Scientist: The target is a DUF4440 domain-containing protein from a sea star, possibly just one domain of it. The site spans a helix, a strand and nearby loops.

Target sequence: MSELRQAIDKQNAEFEKHFAANDMEALKKLYTDDCRLMPHGKDTQIGSQSIPEIFGEVIKAGGTSLSLVADEVGPLGPVGTGDMVFERGHYKFSKPDGSAFAVGKHVVIWKKTSEGYKLYIDIFNDN

Starting nanobody: EVQLVESGGGVVQPGGSLRLSCVASRISIRDAYMAWYRQTPGNQRDWLATILTVDRIYYADSVKGRFTVSRDNAKNTVYLQMNSLRPEDTALYYCRDLKRDYWGQGTLVTVSS

Modelled complex:
């Protein structure tokens, strides 16, 4: 497993943890302030202010836990800088009883910051 | 890879109590979504309760108020405390890792006089 893959897997695990906690402010902090969120069924949201509403609504609707799987991770831009990283992956939101709430796929562009990798562009849609 | 082992089942009188244990290996339950189910012969497994990574807990209506889920991260164990047991609680009880979809072998609870 590459160092980039390990770094992204770690951030996805933090995402899962904060979502399970319904800690929407902690989720928001995983995104850059100027992020682009492109959720299923909505126009692009500019900035991280929409994160609590988008993911909070999933929990309210019954999707109370999340599994994130990175399928492919690699660098963008100049070799060796690591400033930008792409991730292609898939997700499952689940109900409390373990059944599926929503299953889909995503592409994320991660930006390296002084606090580590944060989500910059996040597009996802249900299958 | 993940192994879940339930224990604590047995025979108990109506109105009695039992505590079931689910010991996990090869994962830390601190980072797992854990759930309890039960099954009677000829029927599908019924969901009972789920405990998420931050002790956010959900119960099925049929057991709410009588059953309590908890965990001990140091022992890598999830518990199901069952109180006010009824004959209809007789079943094979399973724990499950929801994220990885692993099941234990089950432990039998019989509620009868």

Colleague: All structures and binding outcomes here come from computation, not measurement. Numbering is sequential along each chain, not by an antibody scheme, and every substitution is in the binder.

Scientist: Leu52 in CDR2 rests against target Ala20 and Ser65. Which binds more strongly, Leu52Phe or the starting design?

Colleague: The starting design, by a large predicted margin. The variant finds no reliable pose, perhaps because the ring crowds the space between helix and strand.

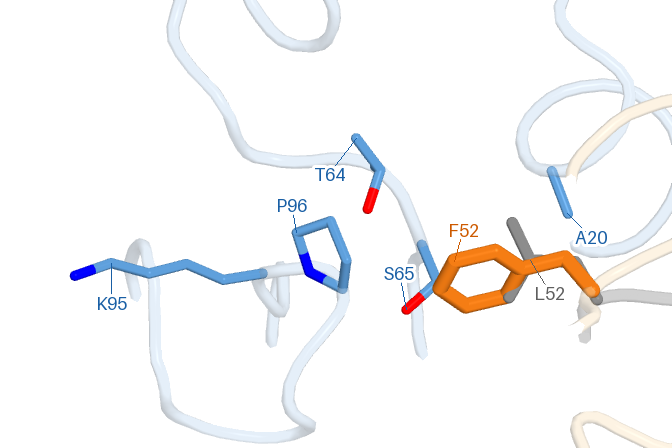
Leu52Phe near target Ala20 and Ser65, with the old side chain gray, the new one orange and target residues blue. The close-ups each come from a single predicted structure, whose polar contacts are dashed; the text goes by what most predictions agree on, which may be fewer bonds.

Scientist: Arg56 in CDR2 hydrogen-bonds to the target's Ala20 backbone and touches Ala21. Does Arg56Leu make the binder less sticky?

Colleague: Yes, it is predicted to be less sticky. Its placement is uncertain, but leucine probably lacks the reach and polar tip that suit this helix end.

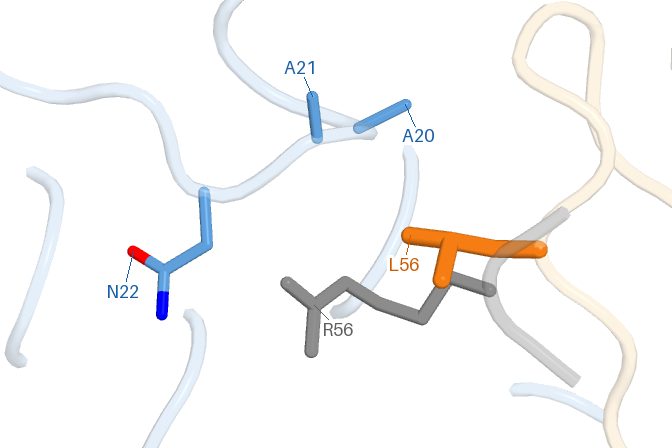
Arg56Leu near target Ala20, Ala21 and Asn22.

Scientist: Thr50 in CDR2 hydrogen-bonds to the backbone of target Pro96. What is expected of Thr50Asn?

Colleague: Binding is likely much impaired, with no dependable pose. Asparagine is also polar, but may hold its donor in the wrong place.

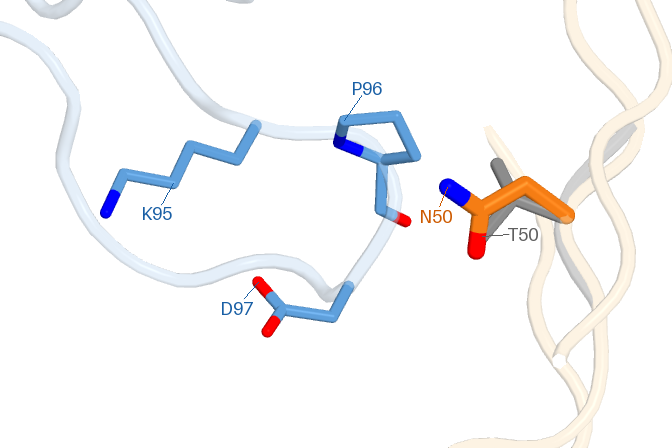
Thr50Asn near target Pro96, overlaid on the earlier pose.

Scientist: Tyr33 in CDR1 touches target Ala20 and Ser65 and bonds to the Leu66 backbone, while Arg56 holds the helix end. Does Tyr33Leu/Arg56Trp strengthen binding?

Colleague: No, predicted binding gets far weaker, and no clear pose emerges. Both polar tips are replaced, so either substitution could be responsible.

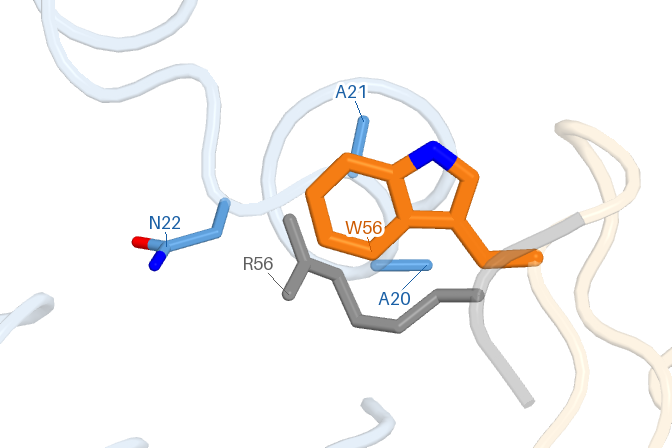
Arg56Trp near target Ala20, Ala21 and Asn22.

Scientist: Thr53 in CDR2 only grazes target Lys17 and Ala20. What happens with Thr53Ser?

Colleague: Predicted binding improves, making this the working design. Serine just brushes Ala20, but binder Val54 now packs there. Losing a methyl group may let the loop settle against the helix.

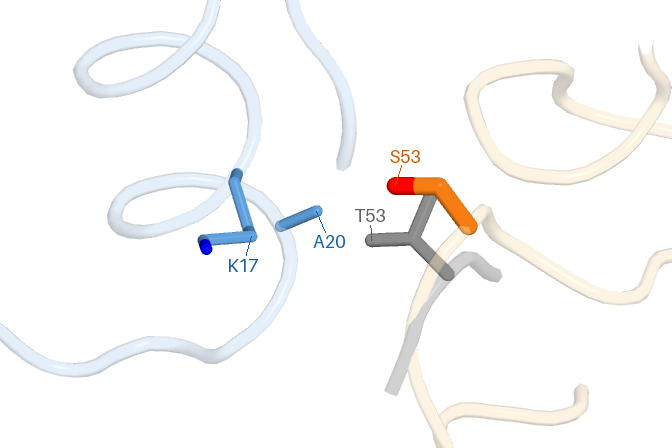
Thr53Ser near target Lys17 and Ala20.

Scientist: Leu52 meets target Ala20 and Ser65, and Leu98 in CDR3 meets target Gly98. Is Leu52Phe/Leu98Gln a help, a hindrance or neither?

Colleague: A large predicted hindrance, without a settled pose. Phenylalanine did similar damage alone, so this says little about glutamine.

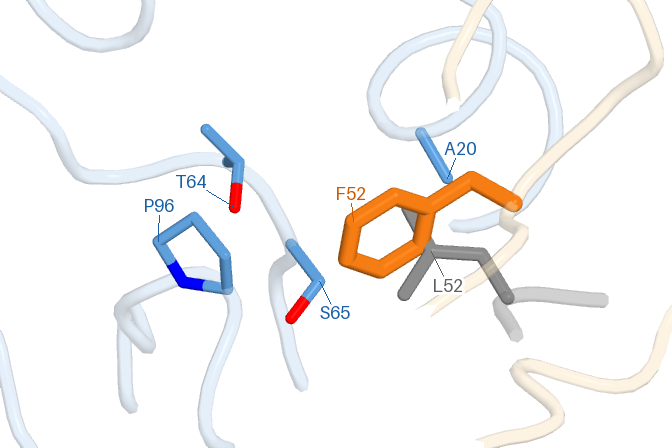
Leu52Phe near target Ala20 and Ser65.

Scientist: Tyr33 now touches target Ser65 and bonds to the Leu66 backbone. How does Tyr33Glu rank against the working design?

Colleague: They look equivalent in the prediction, so tyrosine stays. Glutamate hydrogen-bonds to Ser65, and binder Lys99 takes over the Leu66 bond. These may offset the packing lost by binder Leu52 and Leu98.

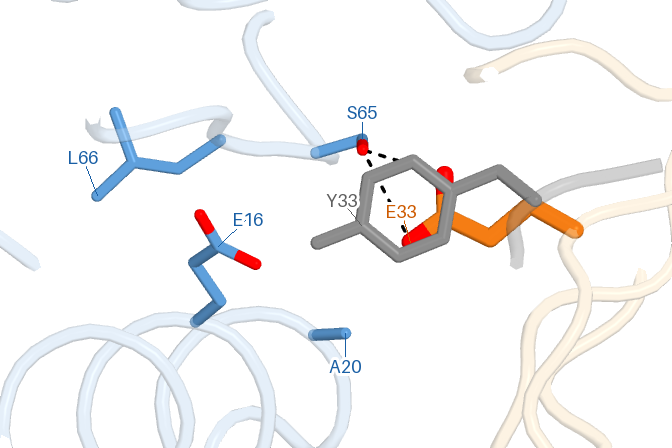
Tyr33Glu near target Ser65 and Leu66.

Scientist: With Ser53 in place, Leu52 still contacts target Ala20 and Ser65. Is Leu52Phe alone less sticky?

Colleague: Yes, far less in the model, again with no reliable pose. Serine next door apparently makes no room for the ring.

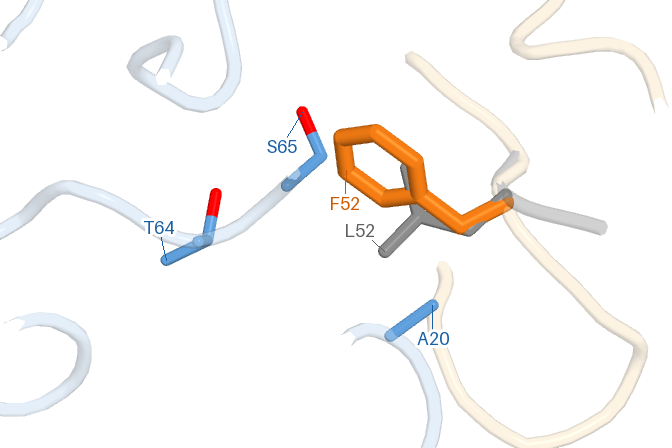
Leu52Phe near target Ala20 and Ser65, overlaid on the earlier pose.

Scientist: Tyr33, Thr50 and Arg56 all bond to target backbone, while Arg96 in CDR3 skims target Asp97 and Gly98. What is expected of Tyr33Phe/Thr50His/Arg56Gly/Arg96Ala?

Colleague: Binding is likely much impaired, and the pose is unresolved. Several hydrogen-bonding groups change together, so none can be singled out.

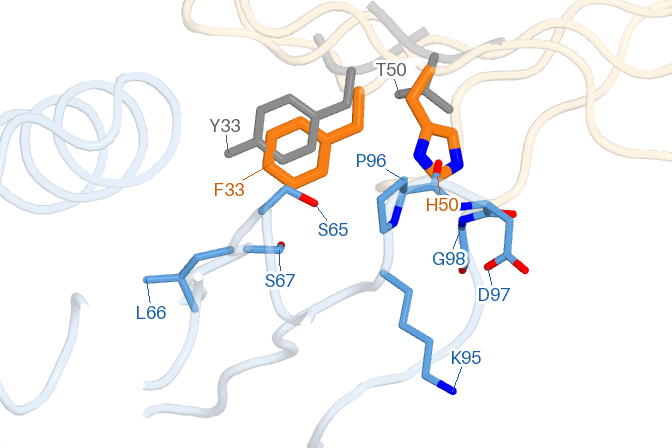
Tyr33Phe and Thr50His near target Leu66 and Pro96, overlaid on the earlier pose.

Scientist: Thr50 bonds to target Pro96, Val54 covers Ala20 and Ala21, and binder Arg96 and Leu98 border target Gly98. Does Thr50Ile/Val54Lys/Arg96Tyr/Leu98Pro strengthen binding?

Colleague: No, it is predicted to weaken. Lys54 forms a salt bridge with target Asp23, but Ile50 merely packs on Pro96, and both new CDR3 residues lack steady contact. Binder Tyr33 and Leu52 also switch partners. The losses seem to outweigh the new charge pair.

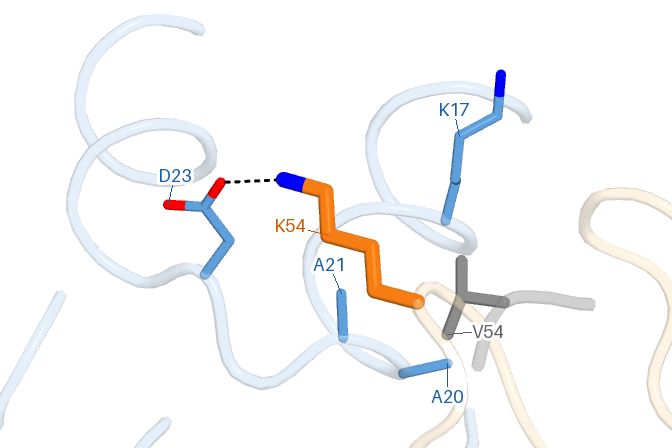
Val54Lys near target Ala21 and Asp23.

Scientist: In CDR2, Ile57 makes no lasting contact, and Tyr58 lies against target Thr64 and Pro96. What happens with Ile57Leu/Tyr58Phe?

Colleague: Predicted binding improves, and both substitutions join the working design. Phe58 keeps the same partners and Leu57 has none, so contacts don't explain the gain. A plain ring may suit this nonpolar patch, but neither substitution is isolated.

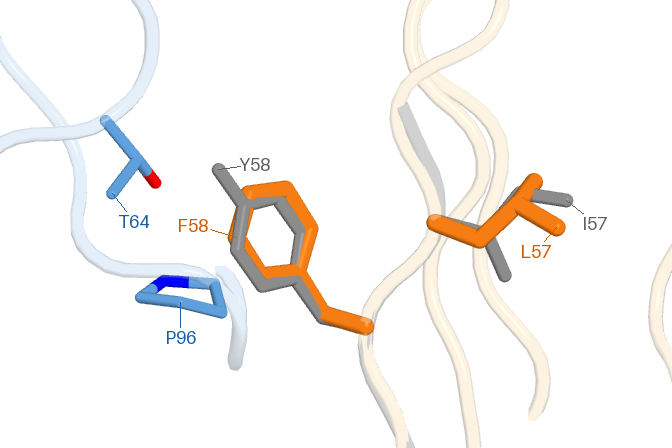
Ile57Leu and Tyr58Phe with target Thr64 and Pro96.

Scientist: Val54 covers target Ala20 and Ala21, and Phe58 covers Thr64 and Pro96. Your verdict on Val54Gly/Phe58His?

Colleague: A large hindrance, by prediction. Glycine hardly reaches Ala21, while histidine keeps the ring's partners but is more polar. Reduced hydrophobic contact may be the cause, despite new helix contacts from binder Asp31 and Tyr33.

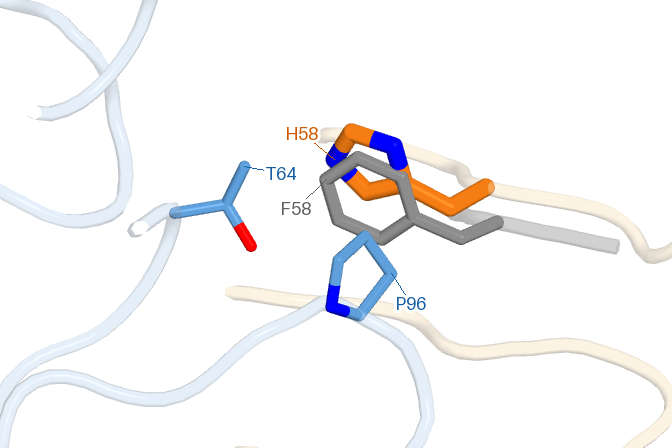
Phe58His near target Thr64 and Pro96.

Scientist: Tyr33 lies along target Ser65 and Leu66, bonding to the latter's backbone, and Val54 spans both helix alanines. Which is stronger, Tyr33Met/Val54Leu or the working design?

Colleague: The working design is predicted to be far stronger. Met33 touches Ala20 and Ser65 without a hydrogen bond, and Leu54 touches only Ala21. The binder gains contacts at target Lys17 but loses them at Ser67 and Gly98, suggesting an unhelpful shift toward the helix.

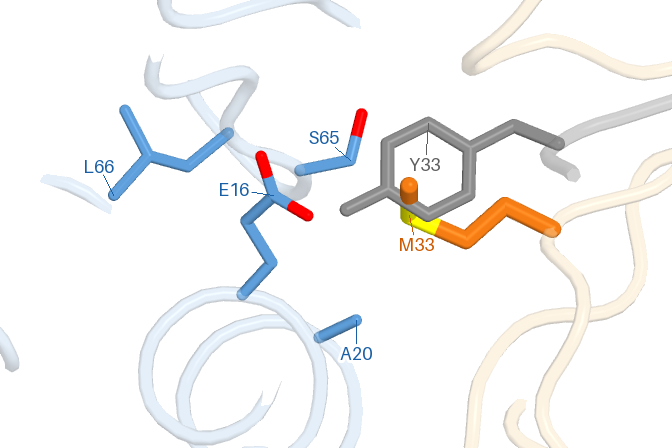
Tyr33Met near target Ala20, Ser65 and Leu66.

Scientist: Leu52 packs against target Ala20 and Ser65. Does Leu52Asn reduce stickiness?

Colleague: Yes, in the prediction. Asparagine bonds to the Ala20 backbone, and binder Lys99 to that of Leu66, but Tyr33 and Arg56 lose those same bonds. Lys99 also loses its salt bridge with target Glu16, so the exchange looks like a net loss.

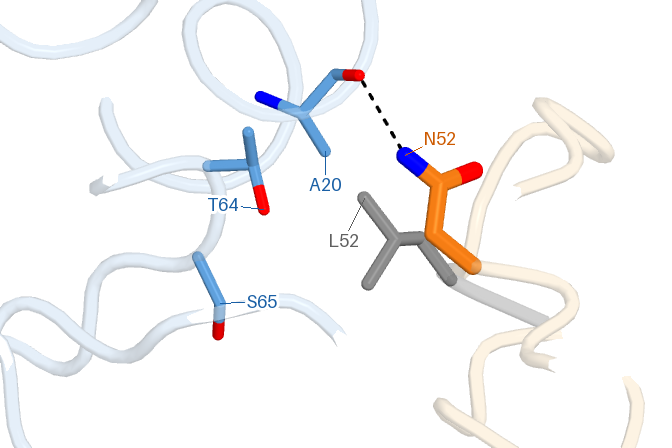
Leu52Asn near target Ala20 and Ser65.

Scientist: Ser28 in CDR1 has no steady contact, Tyr33 lies along the target strand, Leu52 meets Ala20 and Ser65, and Ser53 brushes Ala20. What is expected of Ser28Thr/Tyr33Glu/Leu52Asn/Ser53Lys?

Colleague: Binding is likely improved, and this becomes the working design. Glu33 bonds to Ser65, and Asn52 replaces Arg56 in bonding to the Ala20 backbone. Lys53 packs on Ala20 and forms a salt bridge with target Glu16, while Thr28 makes no steady contact. Alone, Tyr33Glu was neutral and Leu52Asn unfavorable, so the lysine or the combination may explain the gain.

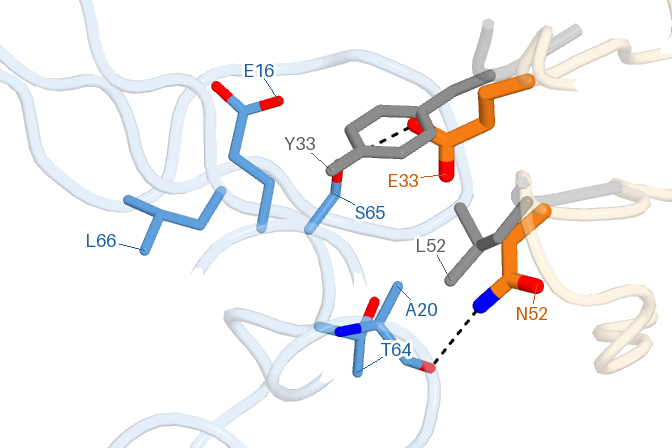
Tyr33Glu and Leu52Asn near target Ala20 and Ser65.

Scientist: Asn52 bonds to target Ala20, Phe58 covers Thr64 and Pro96, and binder Arg96 and Leu98 border target Gly98. Does Asn52Trp/Phe58Tyr/Arg96Lys/Leu98His strengthen binding?

Colleague: No, computed binding is far weaker, with no trustworthy pose. Crowding by tryptophan would fit the phenylalanine results at 52, though the other substitutions may contribute.

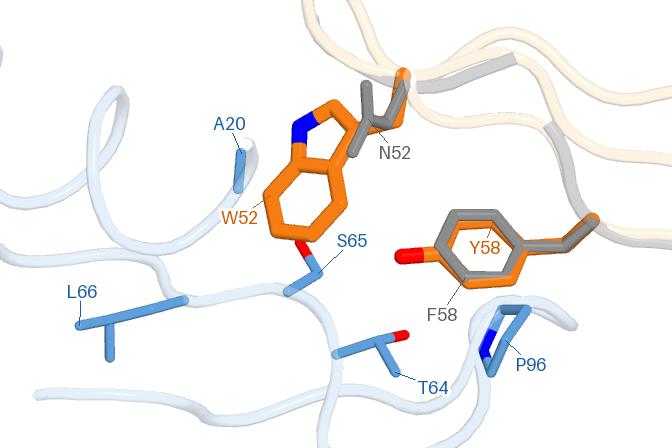
Asn52Trp and Phe58Tyr near target Ala20, Thr64 and Pro96, overlaid on the earlier pose.

Scientist: Lys53 pairs with target Glu16 and rests on Ala20. What happens with Lys53Tyr?

Colleague: Predicted binding deteriorates sharply. Tyrosine bonds to the Glu16 and Lys17 backbone and packs on Lys17 and Ala20, but the salt bridge is gone. The charge pair probably matters more here than extra contacts.

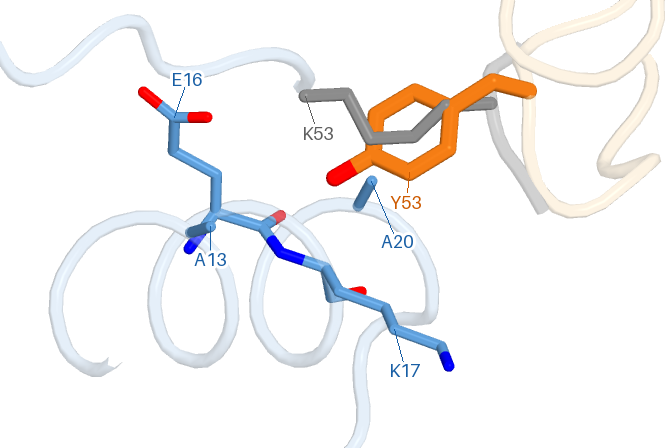
Lys53Tyr near target Glu16, Lys17 and Ala20.

Scientist: Thr50 bonds to target Pro96, and Leu98 touches target Gly98. Your verdict on Thr50Val/Leu98Phe?

Colleague: A large predicted hindrance. Valine packs on Pro96 but has no hydroxyl, and phenylalanine spreads over target Asp97 and Gly98. Binder Trp47 also loses its Pro96 bond. Added packing seems not to repay two lost hydrogen bonds, though either substitution could be at fault.

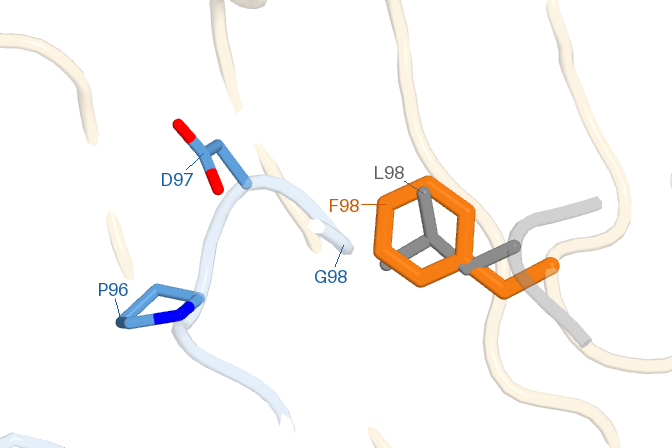
Leu98Phe near target Pro96, Asp97 and Gly98.

Scientist: Which design comes out best overall?

Colleague: The one carrying Ser28Thr/Tyr33Glu/Leu52Asn/Thr53Lys/Ile57Leu/Tyr58Phe relative to the start. It is predicted to bind far better, with a confidently modelled interface.

Final sequence: EVQLVESGGGVVQPGGSLRLSCVASRITIRDAEMAWYRQTPGNQRDWLATINKVDRLFYADSVKGRFTVSRDNAKNTVYLQMNSLRPEDTALYYCRDLKRDYWGQGTLVTVSS

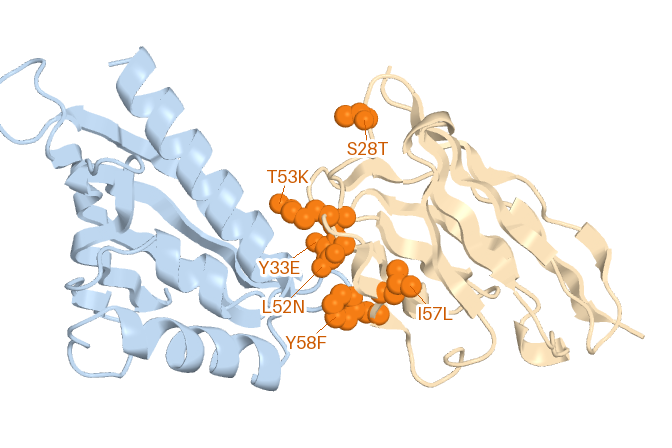
The final complex, with the target pale blue, the binder pale orange and side chains that differ from the start as orange spheres.

Scientist: So what does this target want from a binder?

Colleague: At the target's Pro96 to Gly98 loop, the predictions favor backbone hydrogen bonds from binder Thr50 and the framework's Tyr37 and Trp47, with Leu98 alongside. A nonpolar ring at 58 suits target Thr64 and Pro96. Along the helix, they favor a positive charge at 53 facing Glu16, compact Val54 over the alanines, and Arg56 against Ala21. Glu33 and Asn52 supply hydrogen bonds to Ser65 and Ala20, but appear in an improved design only together, alongside Lys53 and Thr28.

The predictions disfavor aromatic bulk at 52, tyrosine in place of Lys53, and leucine at 56. Every variant replacing Thr50, Val54 or Leu98 also fares worse, although most carry other substitutions. Overall, they favor well-placed polar groups and snug packing over simply adding contacts.